# Reshaping a nanobody against a DUF1876 protein

The target was a DUF1876 domain-containing protein from Amycolatopsis, possibly one domain of it: MTQQTRNWQFDVTMDHEPRRTRAQIVLRAPEGYEFSGVGLAHRSGPARVSGYLALGRAMSDLTEELLEAAMIELEVEADRVWSS

The starting binder was a nanobody (VHH): EVQLVESGGGLVQPGGSLRLSCAASGFTLSKYALAWFRQAPGKEREGVSGIDGLLGSTYYADSVKGRFTISSDNAKNTVYLQMNSLRPEDTAVYYCARGMPGTEDLLDPDYYAYWGKGTLVTVSS

This is the structural model for those sequences.
Amino acid sequence: MTQQTRNWQFDVTMDHEPRRTRAQIVLRAPEGYEFSGVGLAHRSGPARVSGYLALGRAMSDLTEELLEAAMIELEVEADRVWSS
Amino acid sequence: EVQLVESGGGLVQPGGSLRLSCAASGFTLSKYALAWFRQAPGKEREGVSGIDGLLGSTYYADSVKGRFTISSDNAKNTVYLQMNSLRPEDTAVYYCARGMPGTEDLLDPDYYAYWGKGTLVTVSS
């Protein structure tokens, strides 16, 4: 049996509110799990800049959610090992 | 799931003290910015105090400097606001909020995507 590549999907939404740009990223695992991040940036100067900042902040938030999920799984596995 | 639960509000006389708590779950405090905002009836929500969890720096609105102190306890995943020398104009619903660190203004509500439900503080004789 060979291991197969499993695809993950990003869904990115950009909303331009009156005072701020809001980015939301939803990451979907092939198993159906979802992770998300939200980023905000003030609308001053070029619209491209606030878009990049909002997206960057959404990516940072999503990254922390993924790392938190991984830390939880490692703690569960470590507890199982130490209990036996 | 990100959750922020404020507590510690109540009725207090002018000159008194209260300590607000914001219990956070679903994330690590040191990776984010946390701030207290307040909203009095008929007024816009205003920033009170913030802490950049990554850098450890703290910020205060001019109206509360010297009277309020923000702090955090990473072991309890909780942010506190110690409010001393309270005045009637401090009466408001106080909200805890989470945003990304390194934003231009930690007291600007436009940088906060996650909010608690608030706790009422009433300062009255």

The site on the target combined a helical face (R57, D61, E64, E65, E68), a stretch of strands (R20 and V38 through H42) and the loop residue R19. The binder approached it with CDR1 and CDR3. Residues are numbered sequentially along each chain, not by an antibody scheme.

All structures and changes in binding described here were computed, not measured. Each design was made from, and compared with, the best one so far, called the reference.

## 1. Y32->R

Binder Y32, in CDR1, hydrogen-bonded to target D61 and packed against D61 and E64. Predicted binding by the Y32->R variant surpassed that of the starting design, and it became the reference.

The arginine formed salt bridges with target D61 and E68 and hydrogen-bonded to the D61 backbone. A long, positively charged side chain probably suited this acidic face because it could span carboxylates on different turns of the helix.

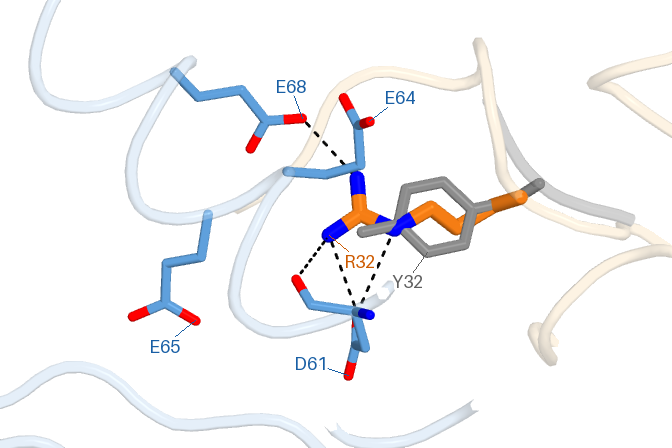
Y32->R beside target D61, E64, E65 and E68, with the old side chain in gray, the new one in orange and target residues in blue. Dashes in these pictures mark polar contacts in a single prediction; some don't hold up in repeat predictions, and the text doesn't count them.

## 2. D108->A/Y111->L

In the binder's CDR3, D108 hydrogen-bonded to target H42, and Y111 lay against A41 and H42. With D108->A/Y111->L in the sequence, predicted affinity was higher, and both changes were carried forward.

A108 only grazed target H42, while L111 extended its packing to L40. Binder D110 lost its contacts with H42, and E104 gained a hydrogen bond to that residue's backbone. Leucine may have fitted the strand better than tyrosine, but neither change was tested alone.

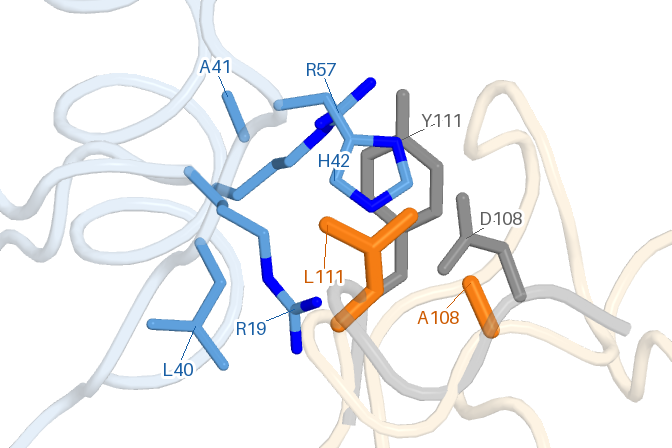
D108->A/Y111->L with target R19, L40, A41, H42 and R57.

## 3. K31->R/L54->I

Binder K31, in CDR1, packed against target E64, whereas L54, in CDR2, had no lasting contact. Computationally, the binder carrying K31->R/L54->I bound comparably to the reference, which was retained.

R31 added a salt bridge to target E64, and I54 stayed clear of the interface. An exposed ion pair can cost as much in lost hydration as it returns, which may explain the lack of gain.

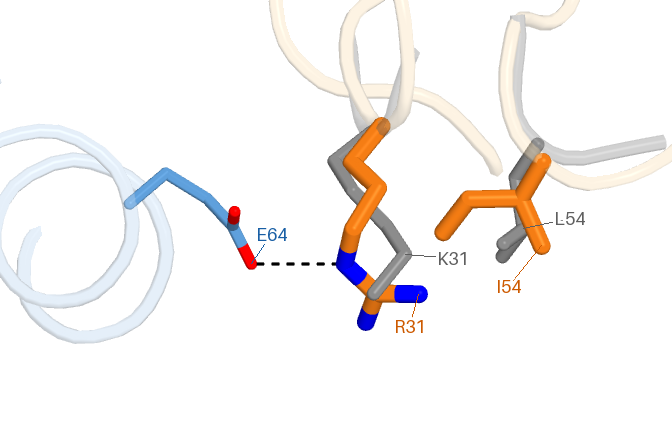
K31->R/L54->I with target E64.

## 4. E104->F/L111->T

Binder E104, in CDR3, formed a salt bridge with target R57, packed against H42 and hydrogen-bonded to its backbone. L111 covered target L40, A41 and H42. Predicted binding by the E104->F/L111->T variant fell far short of the reference, and it was discarded.

No reliable bound arrangement emerged. Phenylalanine cannot form a salt bridge, and threonine offers less nonpolar surface than leucine, so either change could have been responsible.

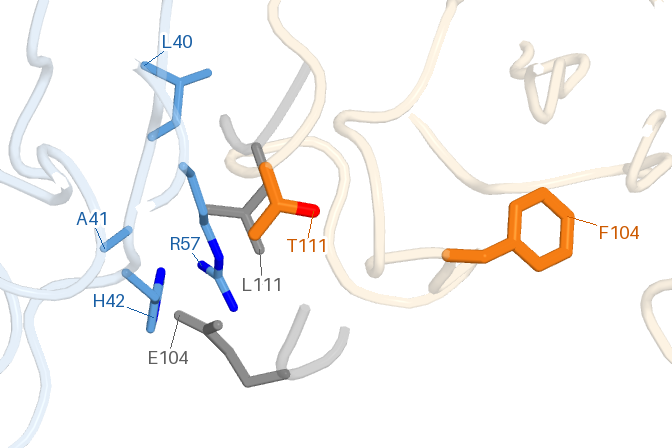
E104->F/L111->T with target L40, A41, H42 and R57.

## 5. L111->R

Binder L111 rested on the target strand from L40 to H42. Once L111->R was introduced, expected affinity was much lower, and the leucine stayed.

The binder could not be placed with confidence. A long, charged side chain was probably a poor match for this largely nonpolar patch, especially with target R20 nearby.

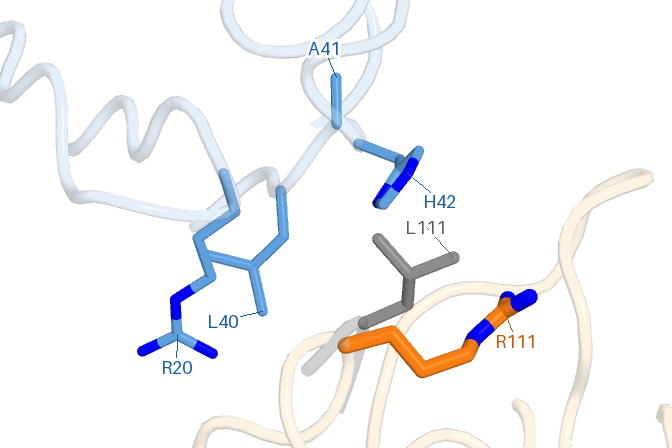
L111->R with target R20, L40, A41 and H42.

## 6. D110->S/L111->M

Binder D110, in CDR3, made a salt bridge with target R19 and a backbone hydrogen bond to R20, beside L111 on the strand. In the model, the binder carrying D110->S/L111->M bound far less favorably than the reference and was set aside.

M111 touched the same target residues as leucine. S110 kept the backbone bond and hydrogen-bonded to H42, but the R19 salt bridge disappeared, as did binder E104's bond to the H42 backbone. These losses plausibly outweighed new contacts from binder G102 and Y114, although methionine may also have contributed.

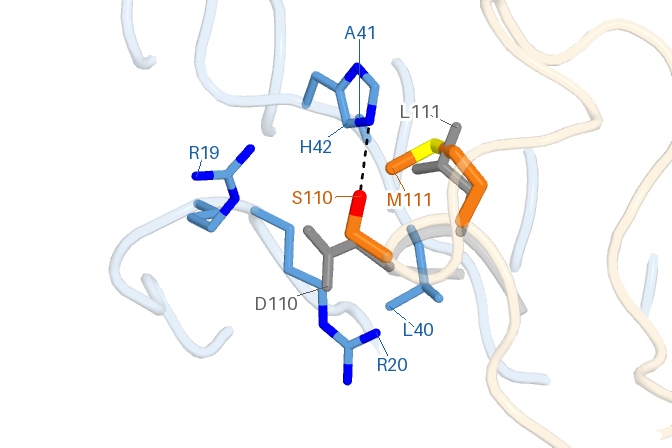
D110->S/L111->M with target R19, R20, L40, A41 and H42.

## 7. K31->Y/R98->P

Binder K31 lay against target E64, and R98, at the base of CDR3, formed a salt bridge with D61. Modelled binding by the K31->Y/R98->P variant trailed the reference by a wide margin, and neither change was kept.

The prediction gave no dependable complex. The pair removed positive charge opposite the acidic helix, and proline may also have distorted CDR3. These effects could not be separated.

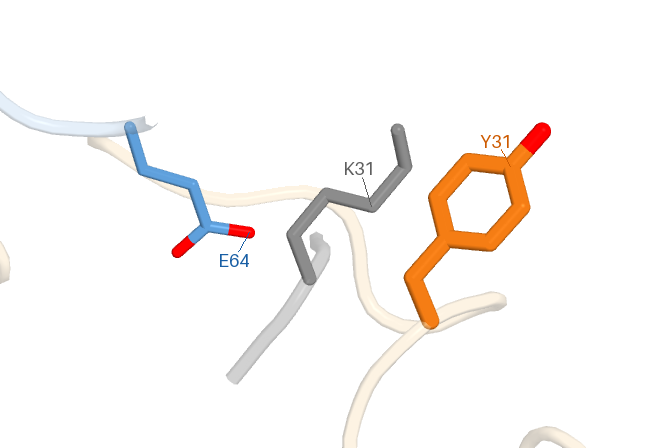
K31->Y with target E64.

## 8. M100->L

Binder M100, in CDR3, packed against target R57, S60 and D61. With M100->L in place, predicted affinity was lower, so the reference stood.

Leucine still touched target R57 and D61 but no longer S60. Binder Y114 gained a hydrogen bond to D61, while E104 lost its bond to the H42 backbone. The branched side chain may have fitted less easily than methionine and shifted the loop.

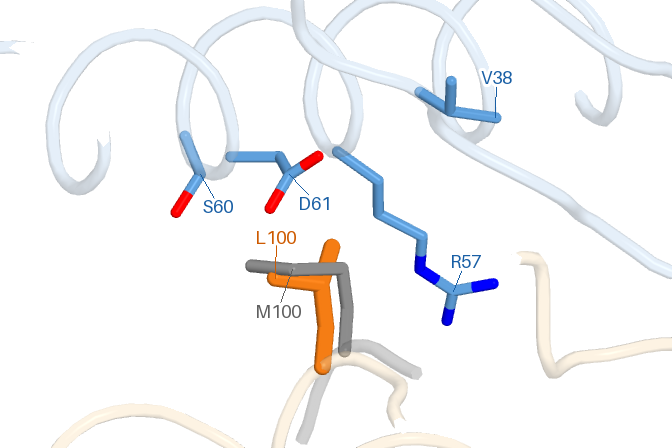
M100->L with target V38, R57, S60 and D61.

## 9. L54->I/M100->N

Binder L54 had no persistent contact, while M100 leaned on the target helix at R57, S60 and D61. Computationally, the binder carrying L54->I/M100->N bound more favorably than the reference and replaced it.

N100 still packed against target R57 and now hydrogen-bonded to the backbone of V38 and L40. A small amide is well suited to pairing with exposed backbone groups on a strand. Because I54 remained out of contact, asparagine was the likelier source of the gain, though it was not tested alone.

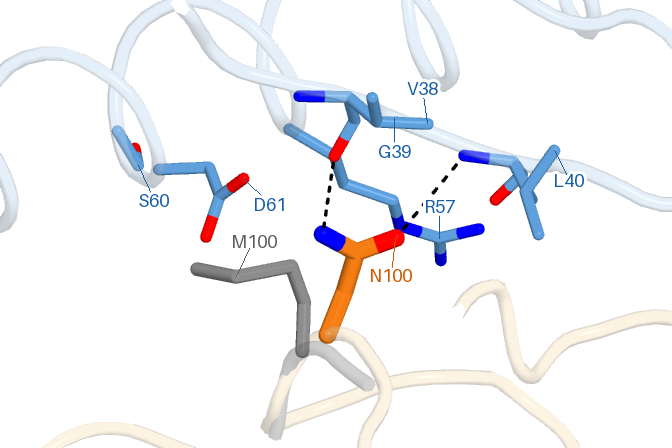
M100->N with target V38, G39, L40, R57, S60 and D61.

## 10. G26->N

Binder G26, in CDR1, only brushed target E68. Predicted binding by the G26->N variant resembled that of the reference, and glycine was retained.

The asparagine found no steady partner, suggesting that this position lay outside the working interface.

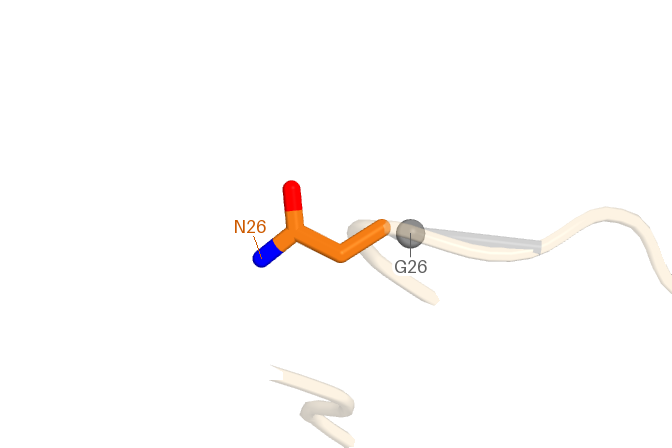
G26->N, with no target residue close enough to be drawn.

## 11. R32->Q/N100->Y

Binder R32 paired with target D61 and E68, while N100 bonded to the V38 and L40 backbone and touched R57. After R32->Q/N100->Y, computed affinity was far lower, and the design was dropped.

Y100 preserved those contacts and added packing on target G39 and L40. Q32 hydrogen-bonded to E64 but made no salt bridges, and neighboring CDR1 contacts rearranged, with binder T28 losing its hydrogen bond to E68. The missing charge was a plausible cause, although tyrosine's bulk could not be excluded.

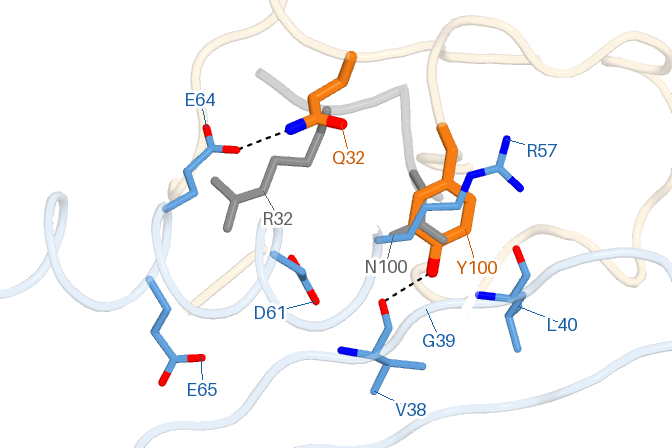
R32->Q/N100->Y with target V38, G39, L40, R57, D61, E64 and E65.

## 12. N100->R

Binder N100 sat between the target's V38 to L40 backbone and R57. The binder carrying N100->R was predicted to bind much less favorably than the reference, which was kept.

No trustworthy placement was found. Arginine was probably too long for this space and would have brought positive charge next to target R57.

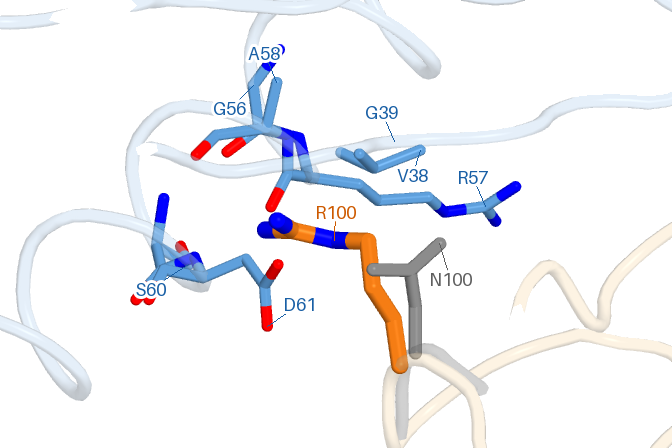
N100->R laid onto the earlier design's pose, with target V38, G39, G56, R57, A58, S60 and D61.

## 13. G102->E/E104->Y

In the binder's CDR3, G102 grazed target R57, while E104 formed a salt bridge with it and bonded to the H42 backbone. Predicted binding by the G102->E/E104->Y variant lagged far behind the reference, and it was not adopted.

Y104 merely packed against target R57, E102 scarcely reached R57 or S60, and binder T103 lost its packing on R57. Moving the carboxylate along the loop apparently could not replace E104's interactions, though losing glycine's flexibility may also have mattered.

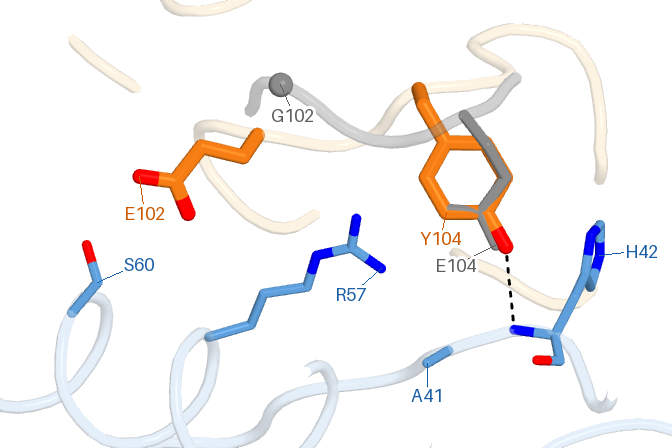
G102->E/E104->Y with target A41, H42, R57 and S60.

## 14. R32->I

Binder R32 bridged target D61 and E68. With R32->I in the sequence, expected affinity was much lower, and arginine remained.

Isoleucine made no lasting contact with the target. This single change supported the inference that the position needed reach and positive charge to engage the acidic helix.

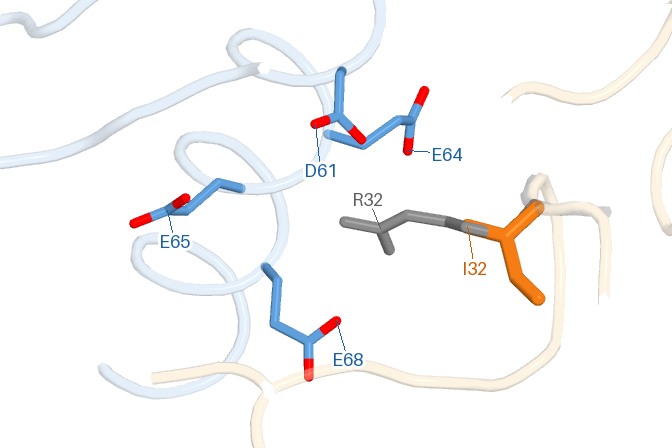
R32->I with target D61, E64, E65 and E68.

## 15. T28->I/Y112->V

Binder T28, in CDR1, hydrogen-bonded to and packed against target E68. Y112, in CDR3, lightly touched R20 and L40. Computationally, the binder carrying T28->I/Y112->V bound far less favorably than the reference and was passed over.

I28 still packed on target E68 but could hydrogen-bond only through its backbone. V112 made a backbone bond to R20, while binder E104 lost its bond to H42. Removing the hydroxyl or loosening CDR3 may have hurt, but the contacts did not clearly explain so large a drop.

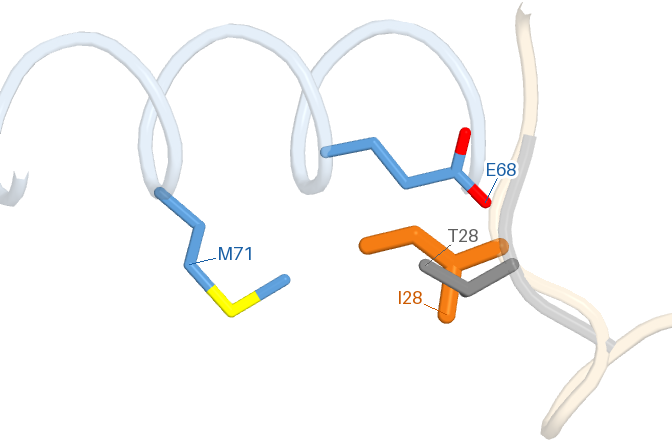
T28->I with target E68 and M71.

## 16. T103->E/A108->H

In the binder's CDR3, T103 packed against target R57, and A108 made only glancing contact with H42. Modelled binding by the T103->E/A108->H variant trailed that of the reference, which stayed in place.

E103 added a salt bridge to target R57 and H108 packed against H42, but binder E104 again lost its bond to the H42 backbone. The larger side chains may have displaced a more useful interaction.

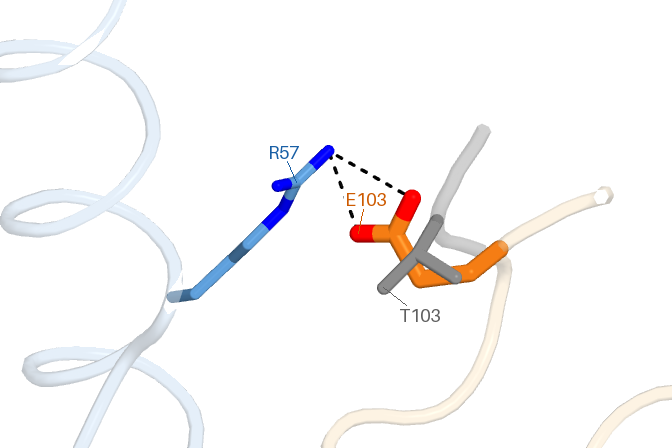
T103->E with target R57.

## The resulting binder

The best design overall was design 9: EVQLVESGGGLVQPGGSLRLSCAASGFTLSKRALAWFRQAPGKEREGVSGIDGILGSTYYADSVKGRFTISSDNAKNTVYLQMNSLRPEDTAVYYCARGNPGTEDLLAPDLYAYWGKGTLVTVSS

It carried Y32->R/L54->I/M100->N/D108->A/Y111->L and was predicted to bind far better than the starting nanobody. Confidence in its modelled interface was moderate.

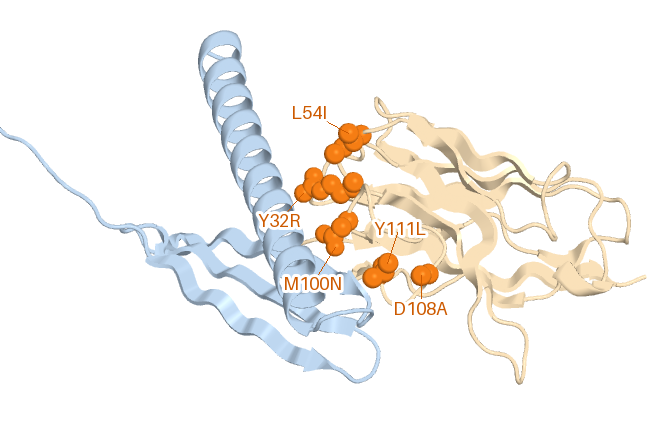
The final complex, with the target in pale blue, the binder in pale orange and side chains that differ from the start as orange spheres.

## What the target wants from a binder

On the acidic helix, the predictions favored arginine at binder position 32, reaching target D61 and E68. It was supported by R98 against D61, K31 against E64 and the T28 hydroxyl against E68, although those residues were changed only in pairs.

Along the strand, they favored a small amide at binder position 100 for the backbone of target V38 and L40, and a compact nonpolar leucine at 111 for L40 through H42, with A113 resting on V38. The best design also kept acidic side chains at 104 and 110, opposite target R57 and R19. Every variant modelled as losing E104's bond to the H42 backbone had weaker predicted binding.

The predictions argued against arginine at binder positions 100 or 111, leucine at 100, and designs that gave up the established salt bridges. Changes at 26 and 54 made no steady contact, and extra salt bridges from 31 or 103 brought no predicted gain in the combinations tried.